# Designing a minibinder against endoribonuclease YbeY

A phenylalanine juts from a strand of the target, endoribonuclease YbeY from Nitrospinota, and side chains from the first helix of a 67-residue minibinder gather around its ring. All the complexes described here are computer models, and the binding outcomes are predicted from them rather than measured.

Target sequence: MEIFIKNEHPDIKVDTKKIKQHIAKVLDSMDCNEHEISILFIGDQGIRDLNQRFRGIDSPTDVLSFPQLVEDSPETPGPPVLGDVAISLERARTQSKEHGLSMEEELTLLLIHGILHLLGYDHELSDQEEDRMRKKTRELFITVYPGKRLLDTCNF

Starting binder: PERKEELRIELIAIFLAYALAWGLTLEEFAEYAEAVRRRFAQLETDEERERYVASLNAEVAEARRRQ

Computed backbone of the complex, before any changes:
């Protein structure tokens, strides 16, 4: 499994090694042991530009997922690719305070949400799909942080 | 191996910057990212990888100047 993380935010620092360790547990739980994922940390303006470009929504958001829509060719060495996940670090910082989570815990939660999107979960399709995705997100979070509880006010 | 990983990590920002600068659809983004990953994986030396990454950054910078 290959987990690549780039922090493009000029000021907010994150422990990418620790995040990589946590996401490795998530991918292992999802039987994605052989997969590659790319993670980009940016600011509100950066993710707003992406949200406008790819979803047609001119507002900031917390996480965007870019699934691999083309098959890997036999000529491409390396693991199969899940895709890319972009997160606003500014949004994550605000939300961590609202959720009573550390920044690192909030980033893990957002990344779990993004990974589930790469795997075909889509909470926007129905109330049933939203509930399925929320339950799976909480299950995976507890796998990384045993004994941690998410507040009822957390939207995941 | 360490330099190769650093250069691979740089591609993450390039993919999305390229998509924004050229106005790619989601499908065009996926095709671009796959082609770049394939080409990058075929390069044999860190010098080749550095030149390739530099050329991609130059393309993004050029596209941004035209917008």
């Amino acid at each position: 499994m290959e987990i690549f993380i780039k922090n493009e935010h000029p000021d907010i620092k994150v422990d990418t090694k620790k995040i990589k360790q946590h996401i490795a547990k998530v991918l292992d739980s999802m039987d994605c042991n052989e997969h590659e994922i790319s993670i980009l940390f940016i600011g509100d303006q950066g993710i707003r530009d992406l949200n406008q470009r790819f979803r047609g929504i001119d507002s900031p958001t917390d996480v965007l997922s870019f699934p691999q829509l083309v098959e890997d060719s036999p000529e491409t060495p390396g693991p199969p690719v899940l895709g890319d996940v972009a997160i606003s670090l500014e949004r994550a910082r605000t939300q961590s305070k609202e959720h009573g989570l550390s920044m690192e815990e909030e980033l893990t939660l957002l990344l779990i949400h993004g990974i589930l999107h790469l795997l075909g979960y889509d909470h926007e399709l129905s109330d049933q799909e939203e509930d399925r995705m929320r339950k799976k997100t909480r299950e995976l979070f507890i796998t990384v942080y045993p004994g941690k509880r998410l507040l009822d006010t957390c939207n995941f | 191996p360490e330099r190769k990983e650093e250069l691979r990590i740089e591609l993450i920002a390039i993919f999305l910057a390229y998509a924004l600068a050229w106005g790619l659809t989601l499908e065009e983004f996926a095709e671009y990212a796959e082609a770049v990953r394939r080409r990058f994986a075929q390069l044999e030396t860190d010098e080749e990888r550095e030149r390739y990454v530099a050329s991609l950054n130059a393309e993004v910078a050029e596209a941004r100047r035209r917008q």

That ring is the target's Phe4. Binder helix 1 runs from it past target Leu40 toward Leu50 and Phe54, while helix 2 meets target Phe54, Phe66 and the loop residues beyond. Each trial mutates the running best, initially the starting binder, and is compared with it.

## The strand face and the binder's periphery

Trial 1. Does pairing I9Y with A13Y, both in helix 1, sacrifice binding strength?

Result: Yes, a great deal of predicted strength is lost. Binder Ile9 rests against target Phe4 and Lys6, and binder Ala13 against target Glu8. With two tyrosines, the binder cannot be placed reliably. The rings may crowd a closely fitted surface, though neither can be blamed alone. The starting binder stays.

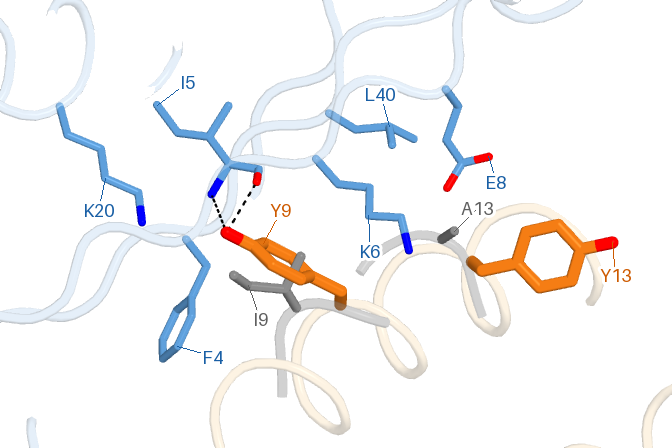
I9Y and A13Y, with old side chains in gray, new ones in orange, and target residues including Phe4, Lys6 and Glu8 in blue. Only one of the repeated predictions is pictured each time, with dashes for its possible hydrogen bonds; the discussion ignores those that don't recur across predictions.

Trial 2. Does E59L, in helix 3, raise binding?

Result: It doesn't; it sharply lowers predicted binding and is dropped. Binder Glu59 has no lasting contact with the target, yet the leucine variant yields no trustworthy complex. The contacts do not explain this loss.

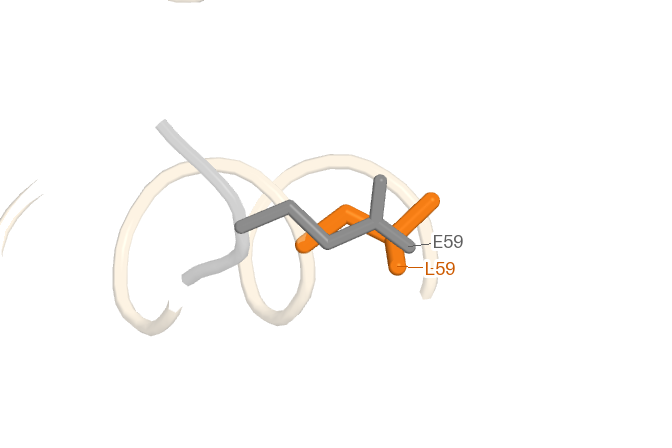
E59L, with no target residue close enough to be drawn.

Trial 3. What is the verdict on A13G in helix 1 with E34A in helix 2: tighter, looser or the same binding?

Result: Tighter, by prediction, and both mutations enter the running best. Binder Ala13 and Glu34 lean on target Glu8 and Val70 respectively. Afterward, Gly13 only grazes target Lys6 and Glu8, Ala34 grazes target Gln68, and binder Leu26 gains contact with target Phe66. Smaller side chains may let the hydrophobic face settle better, but the two effects cannot be separated.

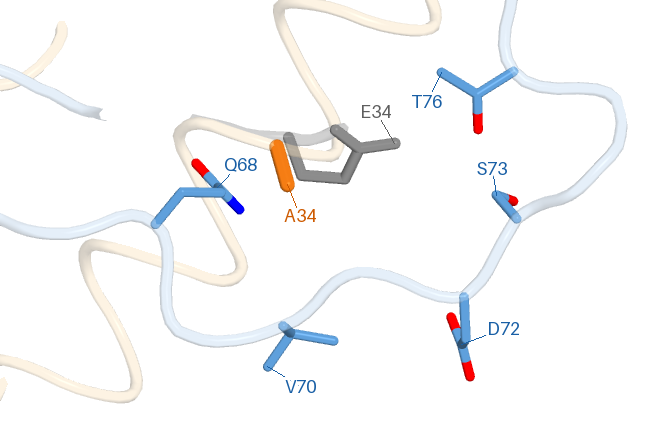
E34A beside target Gln68, Val70, Ser73 and Thr76.

Trial 4. Would I9F, in helix 1, disrupt binding to the target?

Result: Yes, modelled binding is severely disrupted, so Ile9 stays. The isoleucine fits against target Phe4 and Lys6, whereas the phenylalanine variant finds no dependable position. Together with the tyrosine in trial 1, this suggests too little room for an aromatic ring.

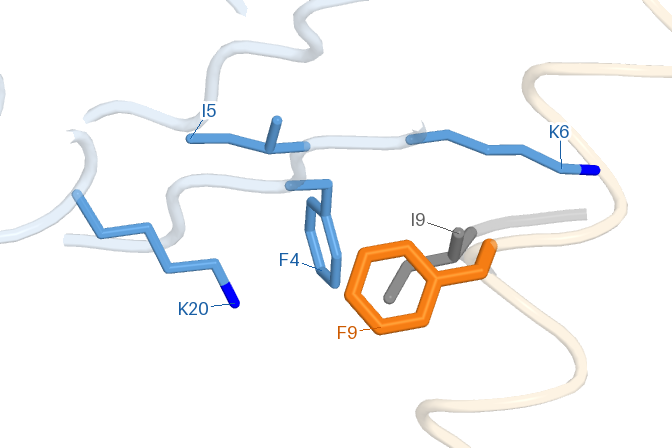
I9F beside target Phe4, Ile5, Lys6 and Lys20.

Trial 5. Does combining E2S, in the opening loop, with W22Y, at the end of helix 1, sacrifice binding strength?

Result: No, predicted strength improves, and both mutations carry forward. One removes a negative charge and the other shrinks an aromatic side chain. Neither position steadily touches the target before or after, so the contacts leave the gain unexplained.

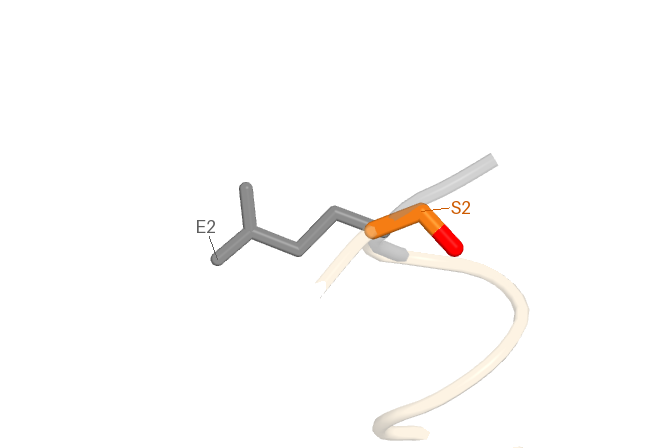
E2S, with no target residue near enough to show.

Trial 6. Does R8F in helix 1, together with G23Y in the following loop, raise binding?

Result: It doesn't; computed binding falls steeply, and the pair is discarded. Binder Arg8 lies on target Phe4, forms a salt bridge with Glu36 and hydrogen-bonds to Ser38, while binder Gly23 just brushes target Arg53. The variant has no well-defined placement. Phenylalanine cannot make those polar bonds, and tyrosine may strain a turn suited to glycine, so either could be responsible.

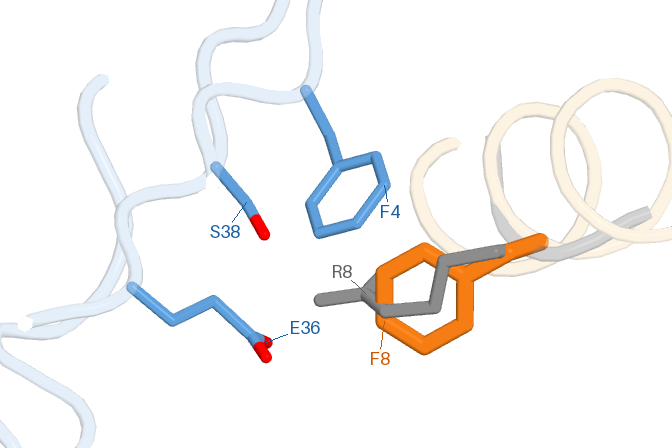
R8F beside target Phe4, Glu36 and Ser38.

## The hydrophobic patch and the neighbouring loop

Trial 7. Does L16F, in helix 1, leave binding tighter, looser or the same?

Result: Tighter in the prediction, and Phe16 joins the running best. Binder Leu16 sits among target Leu40, Leu50 and Phe66. Phenylalanine keeps these partners and also reaches target Asp84. Its broad ring probably covers this hydrophobic patch more fully.

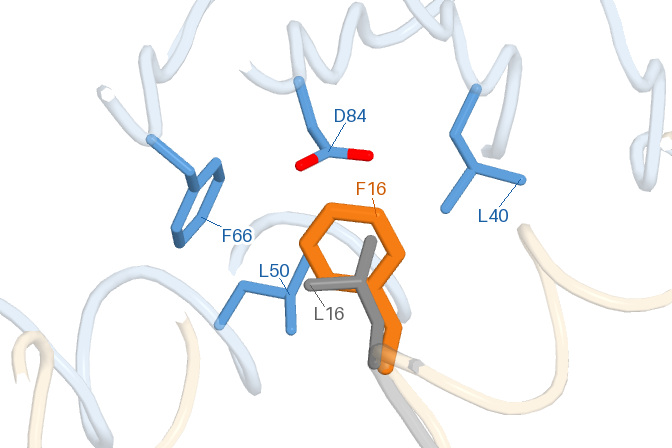
L16F among target Leu40, Leu50, Phe66 and Asp84.

Trial 8. Would E31R, in helix 2, disrupt binding?

Result: No, predicted binding looks undisturbed, and the running best is unchanged. Binder Glu31 touches target Val70, while arginine holds no consistent contact. This meeting of a charged side chain and a nonpolar loop residue seems to contribute little.

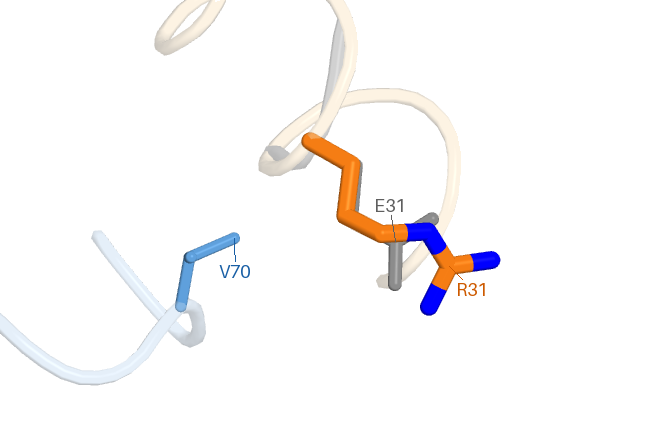
E31R near target Val70.

Trial 9. Do F29D and A34Q, both in helix 2, sacrifice binding strength?

Result: Yes, computed strength drops, and neither is kept. Binder Phe29 nestles against target Phe54, Phe66 and Asp84, but Asp29 retains only Phe54. Where binder Ala34 skims target Gln68, Gln34 also skims Val70, Ser73 and Thr76. Binder Ala30 loses target Leu69. Putting a charge into an aromatic cluster is a plausible cause, although F29D is not tested alone.

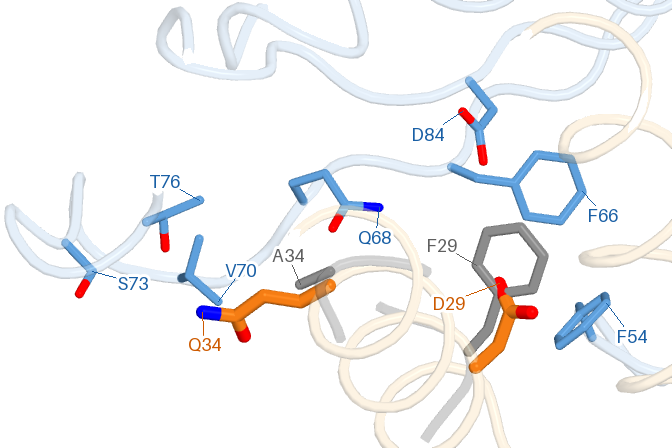
F29D and A34Q with target residues including Phe54, Phe66, Gln68 and Asp84.

Trial 10. Does F16D in helix 1, with R37L in helix 2, raise binding?

Result: It doesn't; expected binding is far lower, and both are rejected. Binder Phe16 covers the hydrophobic patch. Binder Arg37 now forms salt bridges with target Glu36 and Asp84, hydrogen-bonds to Ser38 and rests on Val81. No convincing complex emerges for the variant. Aspartate would bring charge to a nonpolar surface and leucine would remove it from an acidic one, so both may hurt.

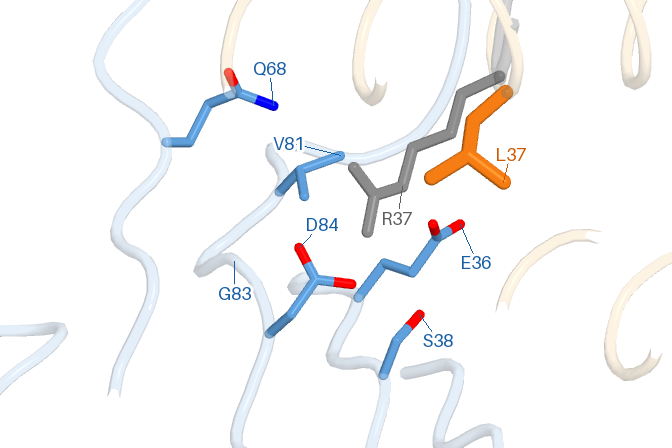
R37L, with the variant laid onto the earlier design's pose, near target Glu36, Ser38, Val81 and Asp84.

## Along helix 1 and the interface rim

Trial 11. What is the verdict on R8H, in helix 1: tighter, looser or the same?

Result: About the same predicted binding, so Arg8 remains. Histidine still lies on target Phe4, but trades arginine's salt bridge to Glu36 and hydrogen bond to Ser38 for a hydrogen bond to Glu36. Binder Arg38 and Ala41 also pick up target Pro77. Packing plus a polar link may suffice here, though the added contacts could be compensating.

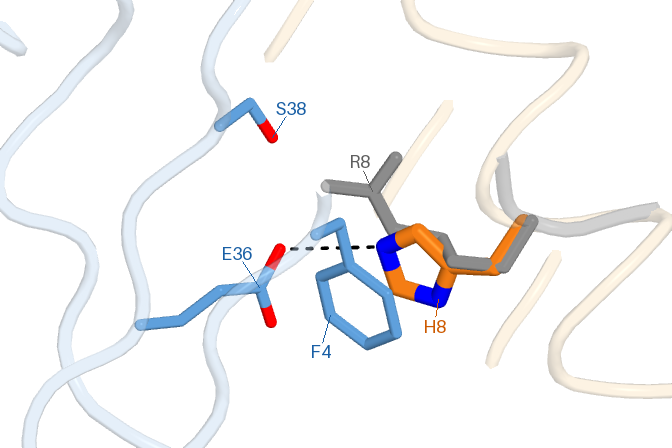
R8H beside target Phe4, Glu36 and Ser38.

Trial 12. Would F16Y, in helix 1, disrupt binding?

Result: No, modelled binding holds about level, and Phe16 is retained. Tyrosine keeps target Leu40, Leu50 and Phe66, and touches Ala86 in place of Asp84. This suggests that the aromatic ring matters more than the particular contact with Asp84.

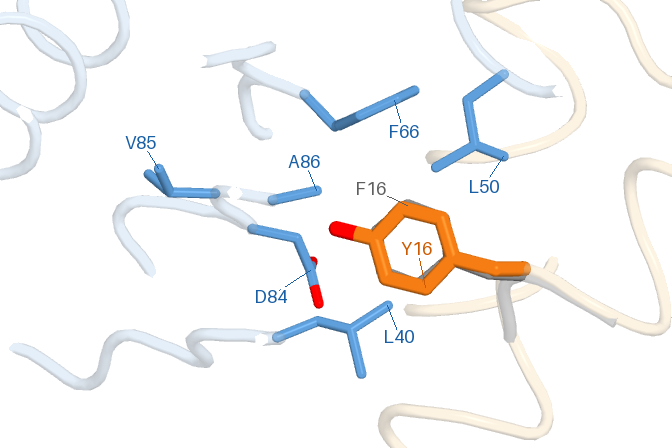
F16Y among target Leu40, Leu50, Phe66, Asp84 and Ala86.

Trial 13. Do F15L in helix 1 and E27D in helix 2 sacrifice binding strength?

Result: No, predicted strength is roughly preserved, and the running best stands. Binder position 15 loses a faint touch on target Asp84, while either acid at position 27 merely brushes target Leu69, so both look peripheral. Elsewhere, binder Ala41 gains target Pro77, binder Phe29 loses target Asp84, and binder Arg37 loses its bonds to target Glu36 and Ser38. Lost contacts evidently need not mean a poorer prediction.

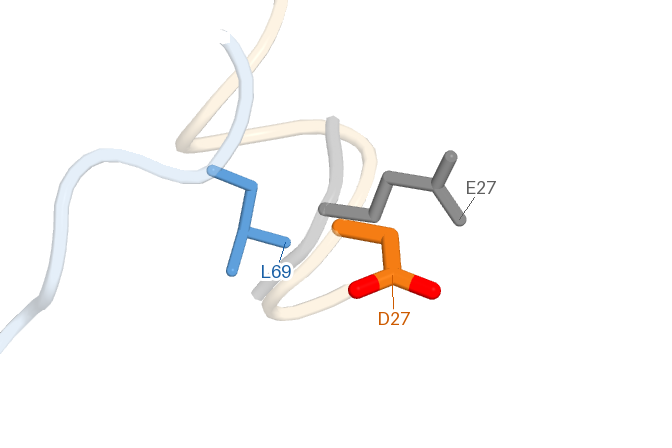
E27D near target Leu69.

Trial 14. Does I12V in helix 1, with E31D in helix 2, raise binding?

Result: It doesn't; computed binding is flat, and neither is adopted. Binder Ile12 spans target Phe4, Ile5, Lys6, Ser38 and Leu40, and valine keeps all but Ile5. Binder Asp31 lets go of target Val70, while binder Phe16 gains target Ala86. Valine branches next to the backbone as isoleucine does, which may preserve the fit against the strands.

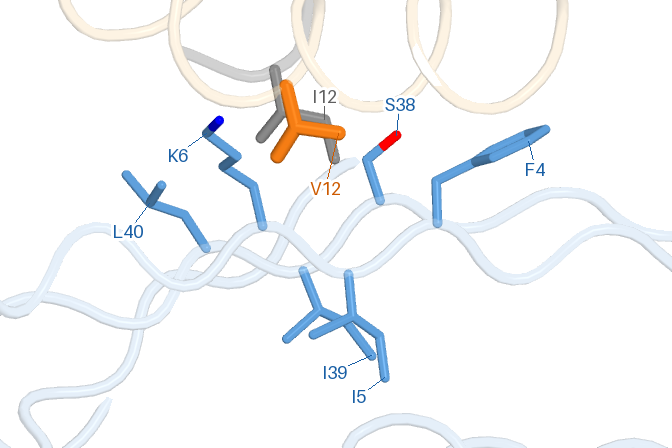
I12V against target Phe4, Ile5, Lys6, Ser38 and Leu40.

## The acidic pair, Glu36 and Asp84

Trial 15. Does R37Y, in helix 2, make binding tighter, looser or the same?

Result: Looser, as modelled, so Arg37 stays. Tyrosine hydrogen-bonds to target Ser38 and Asp84 and lies against Gln68 and Val81, but arginine's salt bridges to Glu36 and Asp84 are gone. Binder Ala41 gains target Pro77, while binder Ile12 and Phe29 lose target Ile5 and Asp84 respectively. Neutral hydrogen bonds appear to be an incomplete substitute for positive charge here.

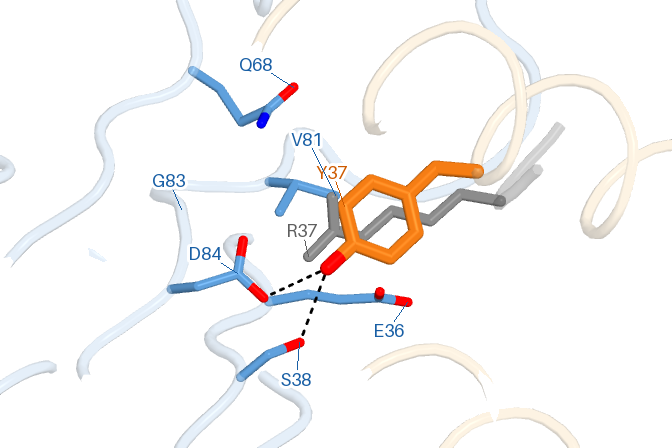
R37Y among target Glu36, Ser38, Gln68, Val81 and Asp84.

Trial 16. Would R37M, at the same position, disrupt binding?

Result: Yes, predicted binding weakens, and the mutation is set aside. Methionine makes none of arginine's polar bonds and only glances off target Glu36 and Gln68. Binder Ala33 gains target Gln68, but binder Ile12, Phe29 and Ala30 lose target Ile5, Asp84 and Leu69 respectively. A long, flexible side chain seems insufficient without the charge.

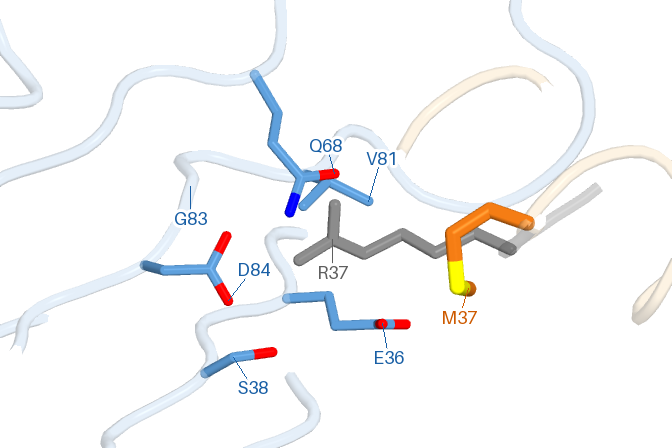
R37M among target Glu36, Ser38, Gln68 and Asp84.

## The nonpolar faces of helices 1 and 2

Trial 17. Does R8V in helix 1, with F29L in helix 2, sacrifice binding strength?

Result: Yes, the predicted loss is large, and neither carries forward. Binder Val8 keeps target Phe4 but lacks arginine's bonds to Glu36 and Ser38. Binder Leu29 keeps target Phe54 and Phe66 but no longer reaches Asp84, and binder Ile12 loses target Ile5. Unlike histidine, valine offers the target's Glu36 no polar partner, though the missing ring at position 29 could matter as much.

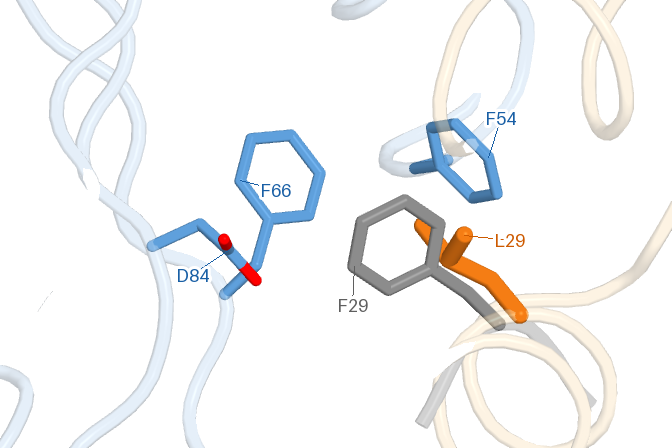
F29L beside target Phe54, Phe66 and Asp84.

Trial 18. Do I12L and F16L, both in helix 1, raise binding?

Result: They don't; modelled binding is much lower, and both are dropped. Binder Leu12 holds target Phe4, Lys6 and Ser38 but loses Ile5 and Leu40. Binder Leu16 holds target Leu40 and Leu50 but loses Phe66 and Asp84. Binder Phe29 also loses target Asp84, while binder Ala41 gains target Pro77. Reversing trial 7 probably explains part of the fall, and leucine's different branching at position 12 may add to it.

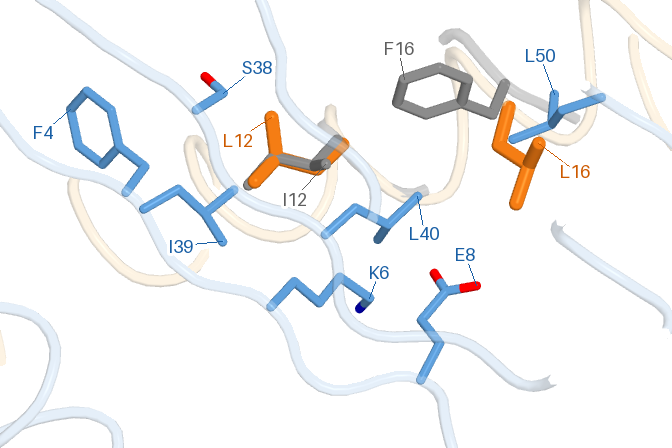
I12L and F16L with target residues including Phe4, Lys6, Leu40 and Leu50.

Trial 19. What is the verdict on I12M in helix 1 with F29Y in helix 2: tighter, looser or the same?

Result: Looser, by prediction, so the running best is unchanged. Binder Met12 keeps isoleucine's partners and adds target Ile39. Binder Tyr29 stays on target Phe54 and Phe66 and now hydrogen-bonds to Asp84, which binder Phe16 ceases to touch. Ordering a flexible methionine or burying a hydroxyl may cost more than the new contacts return, but the trial cannot tell these apart.

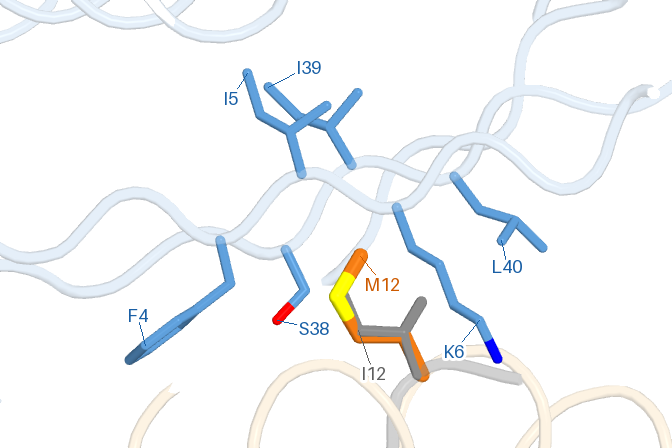
I12M against target Phe4, Ile5, Lys6, Ser38, Ile39 and Leu40.

## The whole interface

The best design overall comes from trial 7. It carries E2S, A13G, L16F, W22Y and E34A, has a confidently modelled interface, and is predicted to bind far better than the start.

Final binder: PSRKEELRIELIGIFFAYALAYGLTLEEFAEYAAAVRRRFAQLETDEERERYVASLNAEVAEARRRQ

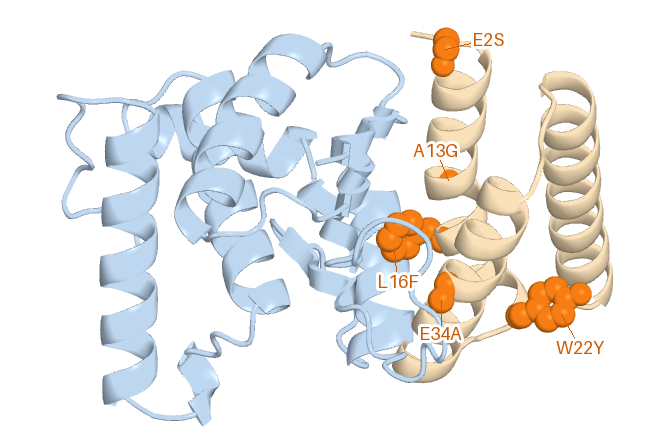
The final complex, with the target in pale blue, the binder in pale orange and side chains that differ from the start as orange spheres.

What does this target want from a binder? Against the target's strands around Phe4, Lys6 and Leu40, the predictions favor compact, branched hydrophobic side chains: isoleucine at binder position 9, and isoleucine or valine at 12. Binder Glu5 and Glu10 flank them with salt bridges to target Lys20 and Lys6, though neither is varied. Over target Leu50, Phe54 and Phe66, the predictions favor aromatic rings: phenylalanine or tyrosine at binder position 16 and, judging only from paired mutations, phenylalanine at 29. Facing target Glu36, Ser38 and Asp84, they favor arginine at binder position 37, with arginine or histidine at 8 to combine packing and a polar bond.

Binder positions 15, 27 and 31 appear tolerant of the changes tried. The predictions argue against a ring at 9 or an uncharged residue at 37 and, less certainly, against acids at 16 or 29 and a purely nonpolar residue at 8. They also favor small residues at 13 and 34 together, Ser2 with Tyr22, and glutamate over leucine at 59, so even positions with little or no target contact deserve care.